Shaping a nanobody against a DJ-1/PfpI domain protein

The surface this nanobody covers is a largely hydrophobic patch of helices, strands and loops on a DJ-1/PfpI domain-containing protein from Gammaproteobacteria. All structures here, and every verdict on whether a change helps, harms or preserves binding, are computed rather than measured.

Target sequence: MFIKNDGLSIIDDFQNRINNTIPVSQVNIADYDAIFYPGGFGLLSDLNTNEDFAKLAATHYENGGILAAVCHGPAGLLPVKLSSGEPLLASKSVTAFTREEEIDYGTIDDIPFLLEESLARNAAKYTKVQPWQVFVIEDDRVITGQNPASAHAVGEAIIKWLTV

Starting nanobody: QVQLVETGGGLVQPGGSLRLSCTASGFPIEFSNMNWVRQAPGKGLEWLSSILWFFGVTLYADSVKGRFTISRDNAKNTLYLQMNSLQPDDTAVYFCAKEKGFFGDGVFAYWGQGTQVTVSS

Modelled complex:
């Protein structure tokens, strides 16, 4: 999801974006201030390996943009490589949907890989709190939220960065 | 255990309105993608509307857009479908359904028993 700061409520912006989607090939990233990965374990199958979207996200980040993700959304950051060739996450502290939350939600046997383990191996630091508690990490314009309960706090962090 | 119970169906005249409720137990609807689906006599399942865990974003099938409104009350753990301008082809059994995950892929693992809506003059 691509976000432009135009003074509207972030919730109203999300509804408008969902209703008016465009193909990634038509996105001009210079028009947007933030990319938000909303989650869902479908991202574990598709977005974590999408090189075209990963390049778009890297360009956005290196131009000063915000990368935000919640729940399973941090999987979309795994393939992101900076212009130096270094993975974005290699220098970032992040959170994401936990093993305990996959078990509790009943999805542990349905996911193609465990996101917690992938982030623990590939990010500079993976941190978590108890299941379903609000938890957000902000690290140099990379904003990650652990679970669905954290989504509003991630949204507030985006707004804070856009209004500084 | 996940349980979904629909209420509010009935008989209504063309142009009329009904509000369906779906009371959920065993999980918080706030953190789930919730759906309304109907089955008309002798037909397959037709997806109507979703409300997503992600900021409560709503989606509608073209056949009901502008006439039906999905909503939820997270404190009551209850999903709603407000149906306006009902027509005879809206006659169906209406189900609420929950996805197993957060996926939004249209794969519904949990269903209510359904509630009958009949639109007839």
């Amino acid at each position: 999801m691509f976000i432009k700061n135009d003074g509207l409520s972030i919730i109203d912006d999300f509804q408008n974006r969902i209703n008016n989607t465009i193909p990634v090939s038509q996105v001009n990233i210079a028009d947007y201030d933030a990319i938000f990965y909303p989650g869902g374990f479908g991202l574990l199958s598709d977005l974590n390996t999408n090189e075209d979207f990963a390049k778009l996200a890297a360009t956005h980040y290196e131009n000063g943009g915000i990368l935000a993700a919640v729940c399973h959304g941090p999987a979309g950051l795994l393939p992101v490589k900076l212009s130096s060739g270094e993975p974005l996450l290699a220098s970032k502290s992040v959170t994401a949907f936990t093993r305990e939350e996959e078990i509790d939600y009943g999805t542990i046997d349905d996911i193609p890989f465990l996101l917690e383990e992938s982030l623990a191996r590939n990010a500079a630091k993976y941190t978590k709190v108890q299941p379903w508690q609000v938890f957000v990490i902000e690290d140099d314009r990379v904003i990650t939220g652990q679970n669905p309960a954290s989504a509003h706090a991630v949204g507030e962090a985006i707004i804070k960065w856009l209004t500084v | 255990q996940v349980q979904l119970v629909e209420t509010g169906g009935g008989l209504v005249q063309p142009g009329g309105s009904l509000r369906l409720s779906c009371t959920a137990s065993g999980f918080p609807i706030e953190f789930s993608n919730m759906n309304w689906v109907r089955q008309a006599p002798g037909k397959g399942l037709e997806w109507l509307s979703s409300i997503l865990w992600f900021f409560g974003v709503t989606l509608y099938a073209d056949s009901v857009k502008g006439r039906f409104t999905i909503s939820r009350d997270n404190a009551k753990n209850t999903l709603y479908l407000q149906m306006n301008s009902l027509q005879p082809d809206d006659t169906a059994v209406y189900f609420c359904a929950k996805e197993k995950g957060f996926f939004g892929d249209g794969v519904f693992a949990y269903w209510g028993q359904g509630t009958q809506v009949t639109v007839s003059s």

Numbering runs sequentially along each chain and follows no antibody scheme. At the start, the binder's Phe31 in CDR1 rests against target Trp132, Pro148 and Ala149, while its backbone hydrogen-bonds to target Tyr105. CDR2 presents an aromatic row of Trp53, Phe54 and Phe55, and CDR3 adds Phe102, Phe103 and a salt bridge from Lys100 to target Asp110. Each mutant is made from, and compared with, the best binder so far, called the template.

Bottom line on Phe31Met: poorer predicted binding. The mutant cannot be placed reliably on the target, so its contacts are unknown. A flexible methionine is probably a poor substitute for a flat ring lying against target Trp132 and Pro148. The template keeps Phe31.

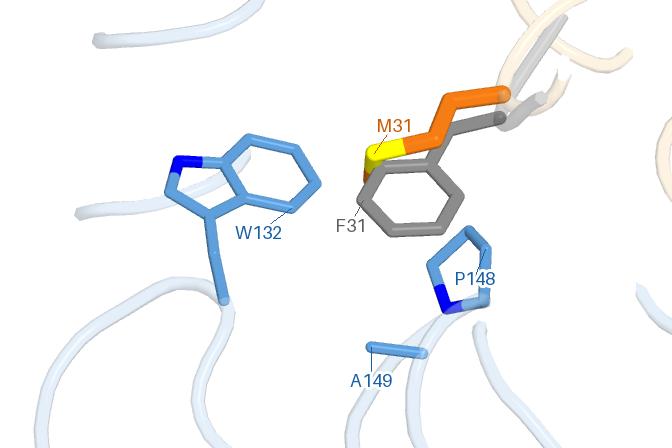
Phe31Met, with the old side chain in gray, the new one in orange, and target Trp132, Pro148 and Ala149 in blue. In every panel, a dashed line is a polar contact in that particular model; only those that persist from model to model count as bonds in the text.

In the calculations, Trp53Val + Phe103Asn appears to compromise binding. In the template, Trp53 spans target Pro38, Gly39, Val70, Cys71 and Pro148, and Phe103 covers the target loop from Gly40 to Gly42. No dependable complex emerges for the mutant, which is dropped. Losing aromatic surface is a plausible cause, though either change could be responsible.

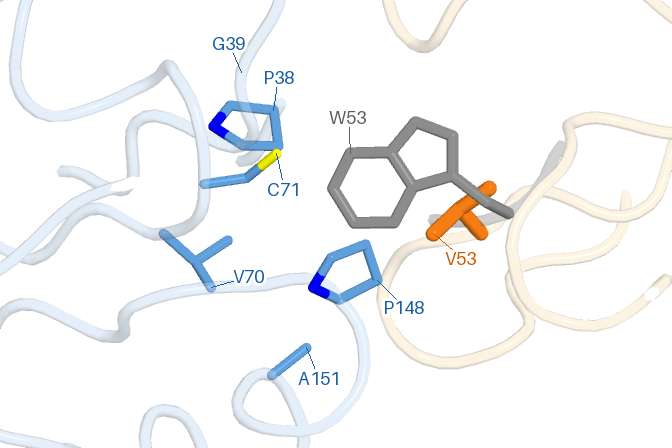
Trp53Val beside target Pro38, Val70, Cys71 and Pro148.

Bearing Val57Leu, the binder is predicted to hold the target more strongly. Valine at this CDR2 position reaches only target Ile18, whereas leucine also meets Phe14 and Gln15 on the same helix. The extra carbon likely lets it bury more of the helix face. This mutant becomes the template.

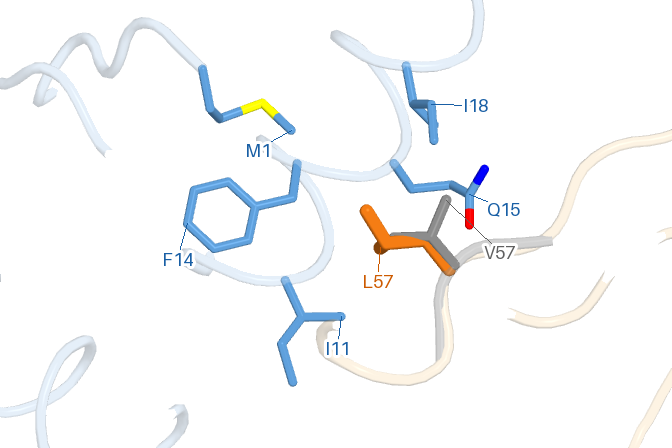
Val57Leu beside target Phe14, Gln15 and Ile18.

When Ser32Leu + Phe102Pro is applied, binding is expected to strengthen. Position 32 in CDR1 trades a hydrogen bond to target Tyr105 for nonpolar contact with it. Proline at 102 keeps target His72 and Tyr105 but gives up Gly40, Cys71, Phe97 and Pro148. Meanwhile, binder Phe27 settles against target Tyr105 and Trp132, and binder Phe103 reaches target Ile111. Closer packing around the tyrosine may outweigh the losses, although neither change is tested alone. Both enter the template.

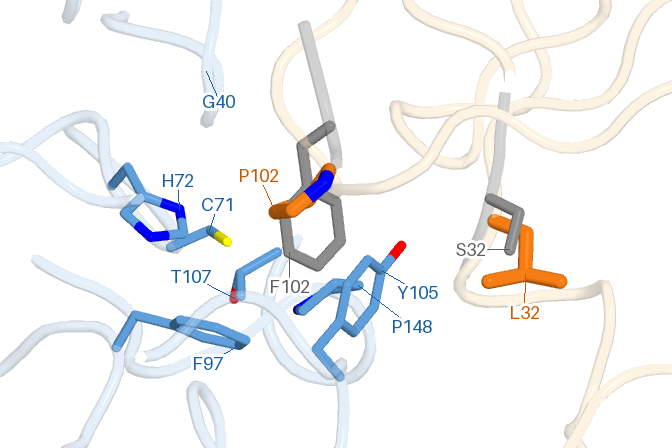
Ser32Leu + Phe102Pro with target His72, Phe97 and Tyr105.

Phe31Tyr + Gly104Phe, compared with the template, is predicted to preserve affinity. Tyrosine reproduces the ring contacts and backbone hydrogen bond of Phe31. In CDR3, Gly104 only grazes target Phe41, and its replacement finds no stable partner, while binder Phe103 loses target Leu44 and Ile111. The added bulk brings no evident benefit, and the template stands.

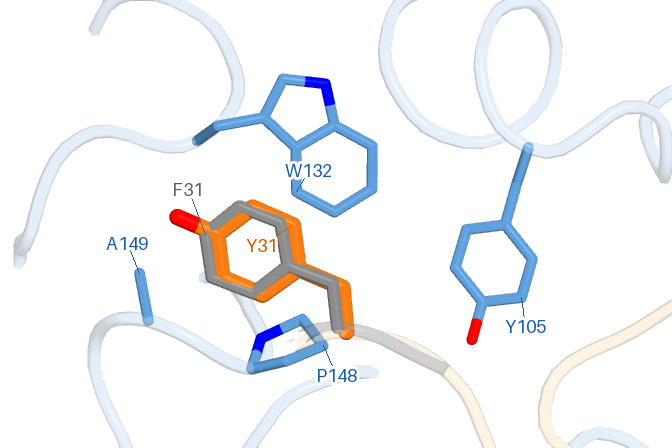
Phe31Tyr among target Tyr105, Trp132, Pro148 and Ala149.

The Gly104Phe + Ala109Asp mutant shows better computed binding. Neither new CDR3 side chain holds a lasting contact with the target, and binder Phe103 loses target Leu44, so the contacts do not explain the gain. An effect on the shape of the loop is one possibility. Both changes are carried forward.

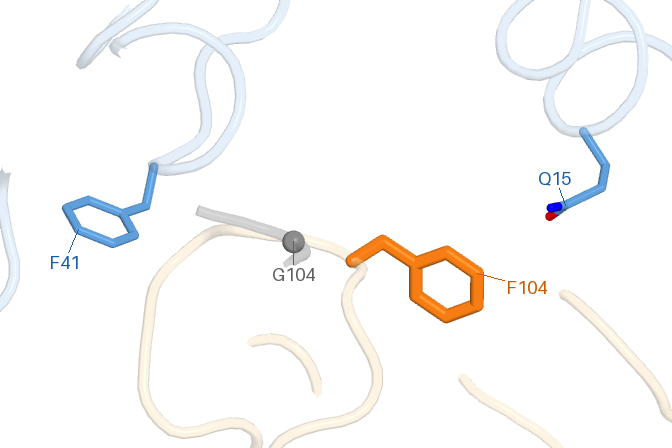
Gly104Phe with target Gln15 and Phe41.

The verdict on Phe31Ile + Gly101Ala + Phe104His: much poorer predicted binding. Ile31 retains the backbone hydrogen bond but leaves target Trp132, Pro148 and Ala149, and binder Phe27 comes away from target Tyr105 and Trp132. In CDR3, position 101 still only brushes target Tyr105 and Thr107, and position 104 remains unengaged. The visible damage is in CDR1, which suggests, without proving, that a beta-branched side chain cannot replace the ring. The template is unchanged.

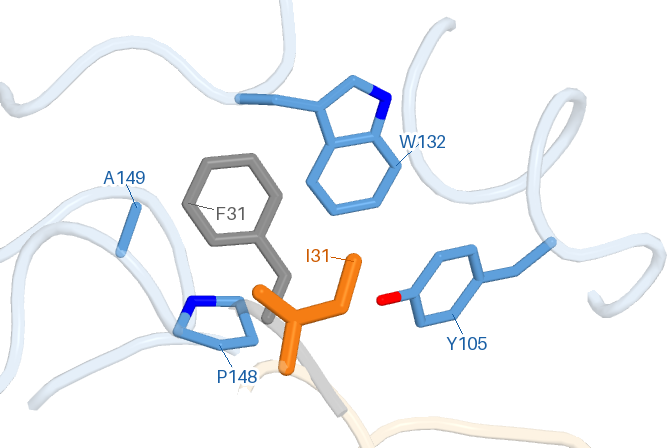
Phe31Ile with target Tyr105, Trp132, Pro148 and Ala149.

According to the modelling, Phe31Tyr + Val107Ile appears to be neutral. Tyrosine again makes the same contacts as phenylalanine, so the site seems to accept a hydroxyl on the ring. Position 107 in CDR3 has no persistent target contact before or after. Neither change is kept.

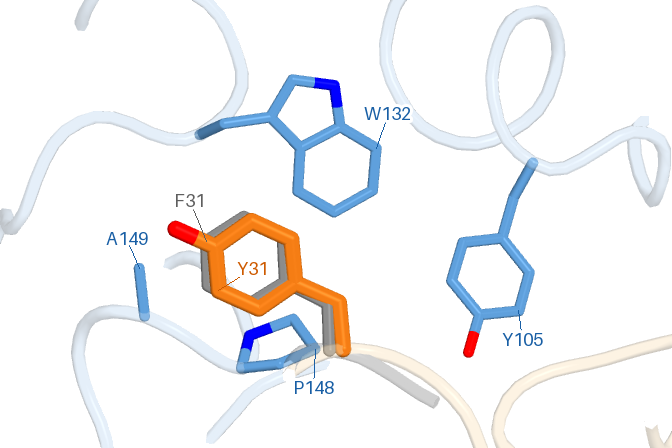
Phe31Tyr beside target Tyr105, Trp132, Pro148 and Ala149.

Carrying Phe31Asp + Leu57Val + Pro102Phe, the binder is predicted to bind far less strongly. In the template, Leu57 touches target Phe14 and Pro102 meets target Cys71, His72 and Tyr105, but the mutant has no trustworthy placement to compare. It reverses two earlier changes and puts a carboxylate where a ring lay against nonpolar surface. Burying that charge would probably be costly, though its share of the loss is unknown. The template stays.

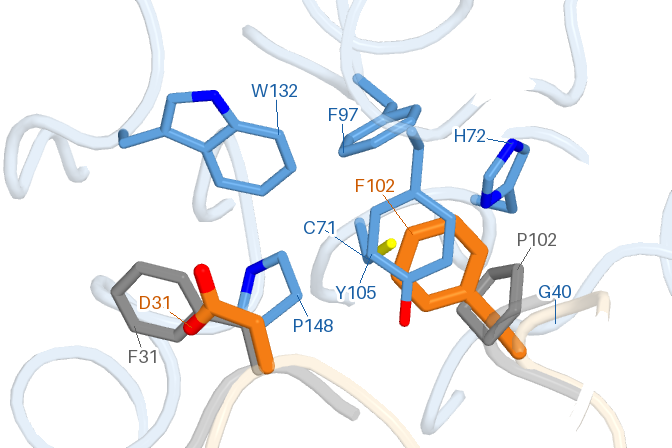
Phe31Asp and Pro102Phe, laid onto the template's pose, with target His72, Tyr105, Trp132 and Pro148.

With Leu57Met + Pro102Leu in place, binding is expected to weaken. Met57 keeps target Phe14 and adds Ile18. Leu102 keeps target Tyr105 but exchanges Cys71 and His72 for Phe97 and Pro148, both of which the original phenylalanine also touched. Reaching more residues need not mean a better fit, and proline may serve by restraining the CDR3 backbone, although methionine could also be at fault. The pair is set aside.

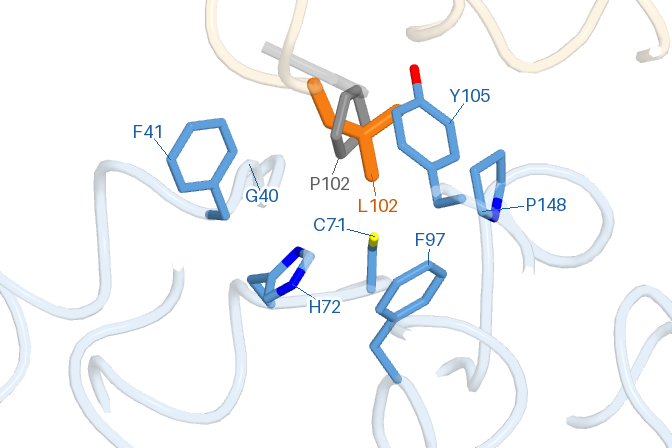
Pro102Leu among target Cys71, His72, Phe97, Tyr105 and Pro148.

Relative to the template, Trp53Phe + Phe54Asp is predicted to reduce affinity sharply. The smaller ring at 53 keeps target Cys71 and Pro148 but shifts from Pro38 and Val70 to Gly39 and Gly40. Asp54 gains a hydrogen bond to the backbone of target Gly39 while losing Phe14 and Val70. Other contacts rearrange too, with binder Phe55 leaving target His152 and binder Pro102 leaving target Tyr105. The new hydrogen bond probably cannot repay the lost packing and the cost of stripping water from a charge. Neither change survives.

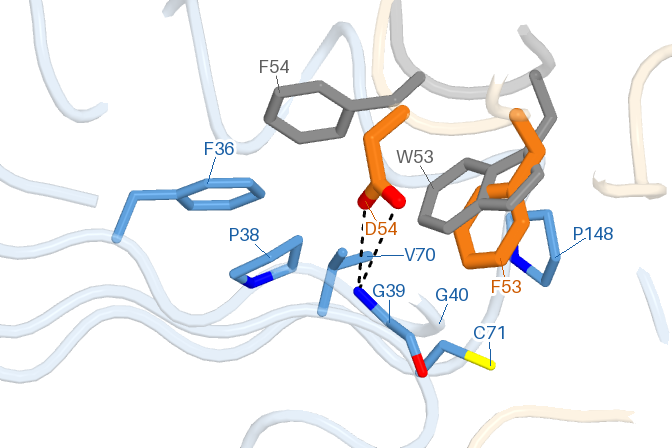
Trp53Phe + Phe54Asp with target Phe36, Pro38, Gly39 and Val70.

The Phe31Leu + Leu57Arg + Thr58Trp mutant shows much poorer modelled binding. Leu31 keeps the backbone hydrogen bond and target Pro148 and Ala149, but loses Trp132. Arg57 leaves target Phe14 for a salt bridge with target Asp12, and binder Phe54 also loses Phe14. Position 58 makes no firm contact in either model. The salt bridge seems not to offset the lost contact with the target's aromatic rings, and the template is retained.

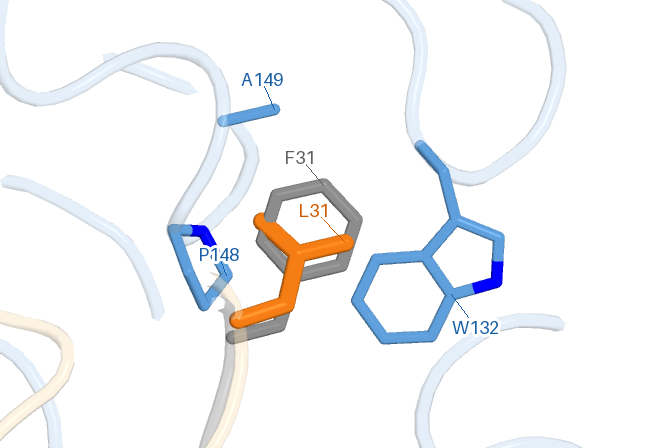
Phe31Leu beside target Trp132, Pro148 and Ala149.

Bottom line on Phe31Tyr + Leu59Gly + Gly106Arg: improved predicted binding. Tyr31 preserves the familiar contacts, and binder positions 59 and 106 have no stable hold on the target before or after. The differences appear elsewhere, as binder Phe103 regains target Leu44 and binder Phe104 now lies against target Pro38 and Gly39. Since both earlier Tyr31 mutants are neutral, the other changes may be repositioning CDR3 indirectly, but none is isolated. All three join the template.

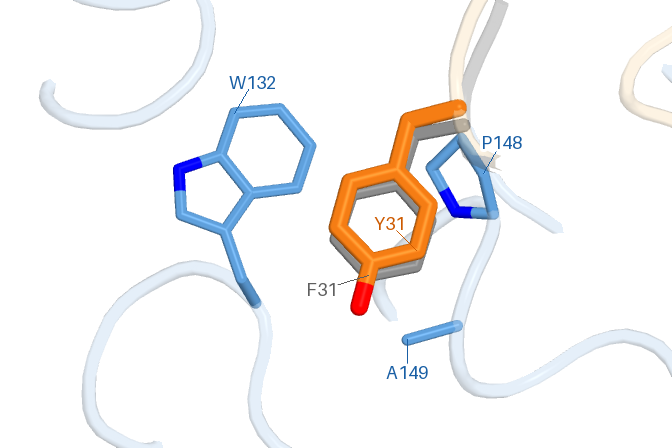
Phe31Tyr with target Trp132, Pro148 and Ala149.

By computation, Phe104Leu + Asp105Glu appears to compromise binding severely. Binder Phe104 covers target Pro38, Gly39 and Gly40, and leucine keeps none of this. Glu105, like the aspartate before it, only skims the target near Phe41. Binder Phe103 loses target Leu44, and new contacts from binder Trp53 and Pro102 to target Pro38 and Gly40, respectively, seem not to compensate. A flat ring likely suits the exposed backbone of this glycine-rich loop, though the glutamate may share the blame. The template holds.

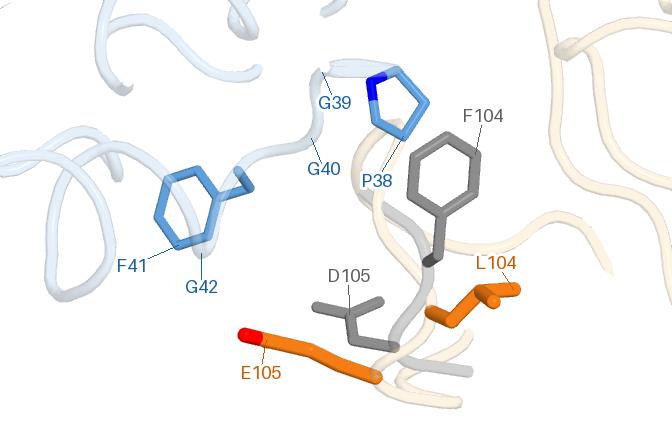
Phe104Leu + Asp105Glu along target Pro38 to Gly42.

Bearing Thr58Lys, the binder is predicted to bind with about the same strength. The backbone of Thr58 in CDR2 hydrogen-bonds to target Gln15 in the current template, whereas Lys58 makes no lasting contact. That bond comes and goes among the earlier templates, so it probably contributes little. The change is not adopted.

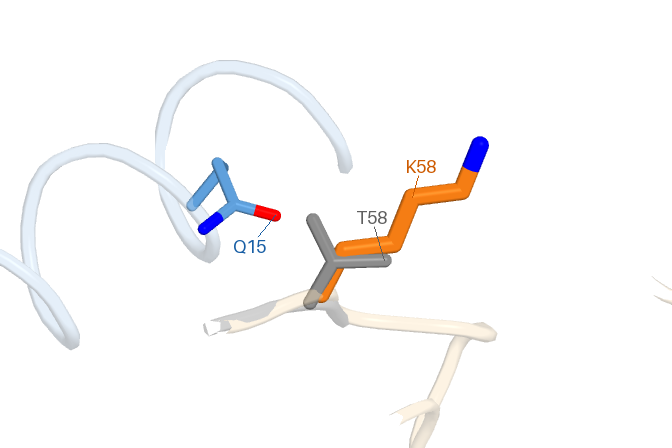
Thr58Lys beside target Gln15.

The best design overall is therefore Phe31Tyr + Ser32Leu + Val57Leu + Leu59Gly + Phe102Pro + Gly104Phe + Gly106Arg + Ala109Asp. Its interface is modelled with confidence, and its predicted binding is far better than that of the starting nanobody.

Final nanobody: QVQLVETGGGLVQPGGSLRLSCTASGFPIEYLNMNWVRQAPGKGLEWLSSILWFFGLTGYADSVKGRFTISRDNAKNTLYLQMNSLQPDDTAVYFCAKEKGPFFDRVFDYWGQGTQVTVSS

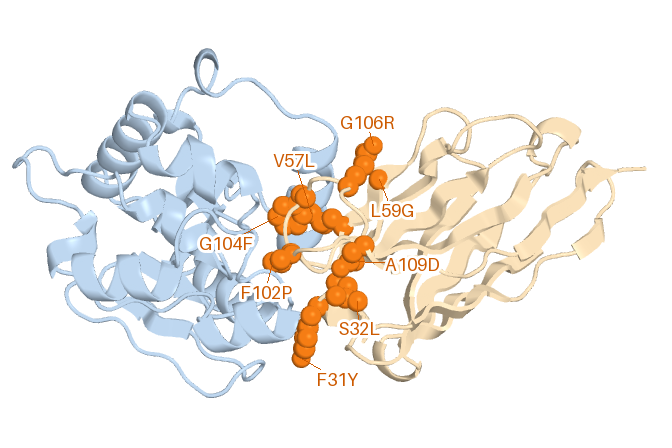
The whole final complex, with the target in pale blue, the binder in pale orange and side chains that differ from the start as orange spheres.

Against this target, the predictions favor a broad aromatic face. Binder position 31 does best with phenylalanine or tyrosine against target Trp132 and Pro148, supported by binder Phe27 and Leu32 around target Tyr105. In CDR2, Trp53, Phe54 and Phe55 cover the nonpolar surface around target Phe14, Phe36 and Val70, and leucine at 57 reaches the neighboring helix better than valine. In CDR3, the favored arrangement is a compact proline at 102 beside target His72, phenylalanines at 103 and 104 along the target's glycine-rich loop, and Lys100 paired with target Asp110. Binder Gly59, Arg106 and Asp109 accompany gains without steady target contacts, so their individual value remains uncertain.

The predictions disfavor mutants that put aliphatic side chains at 31, shrink the rings at 53, 103 or 104, or bring charge to 31, 54 or 57. Most of that evidence comes from combined changes, but it consistently favors keeping hydrophobic packing over trading it for a new hydrogen bond or salt bridge.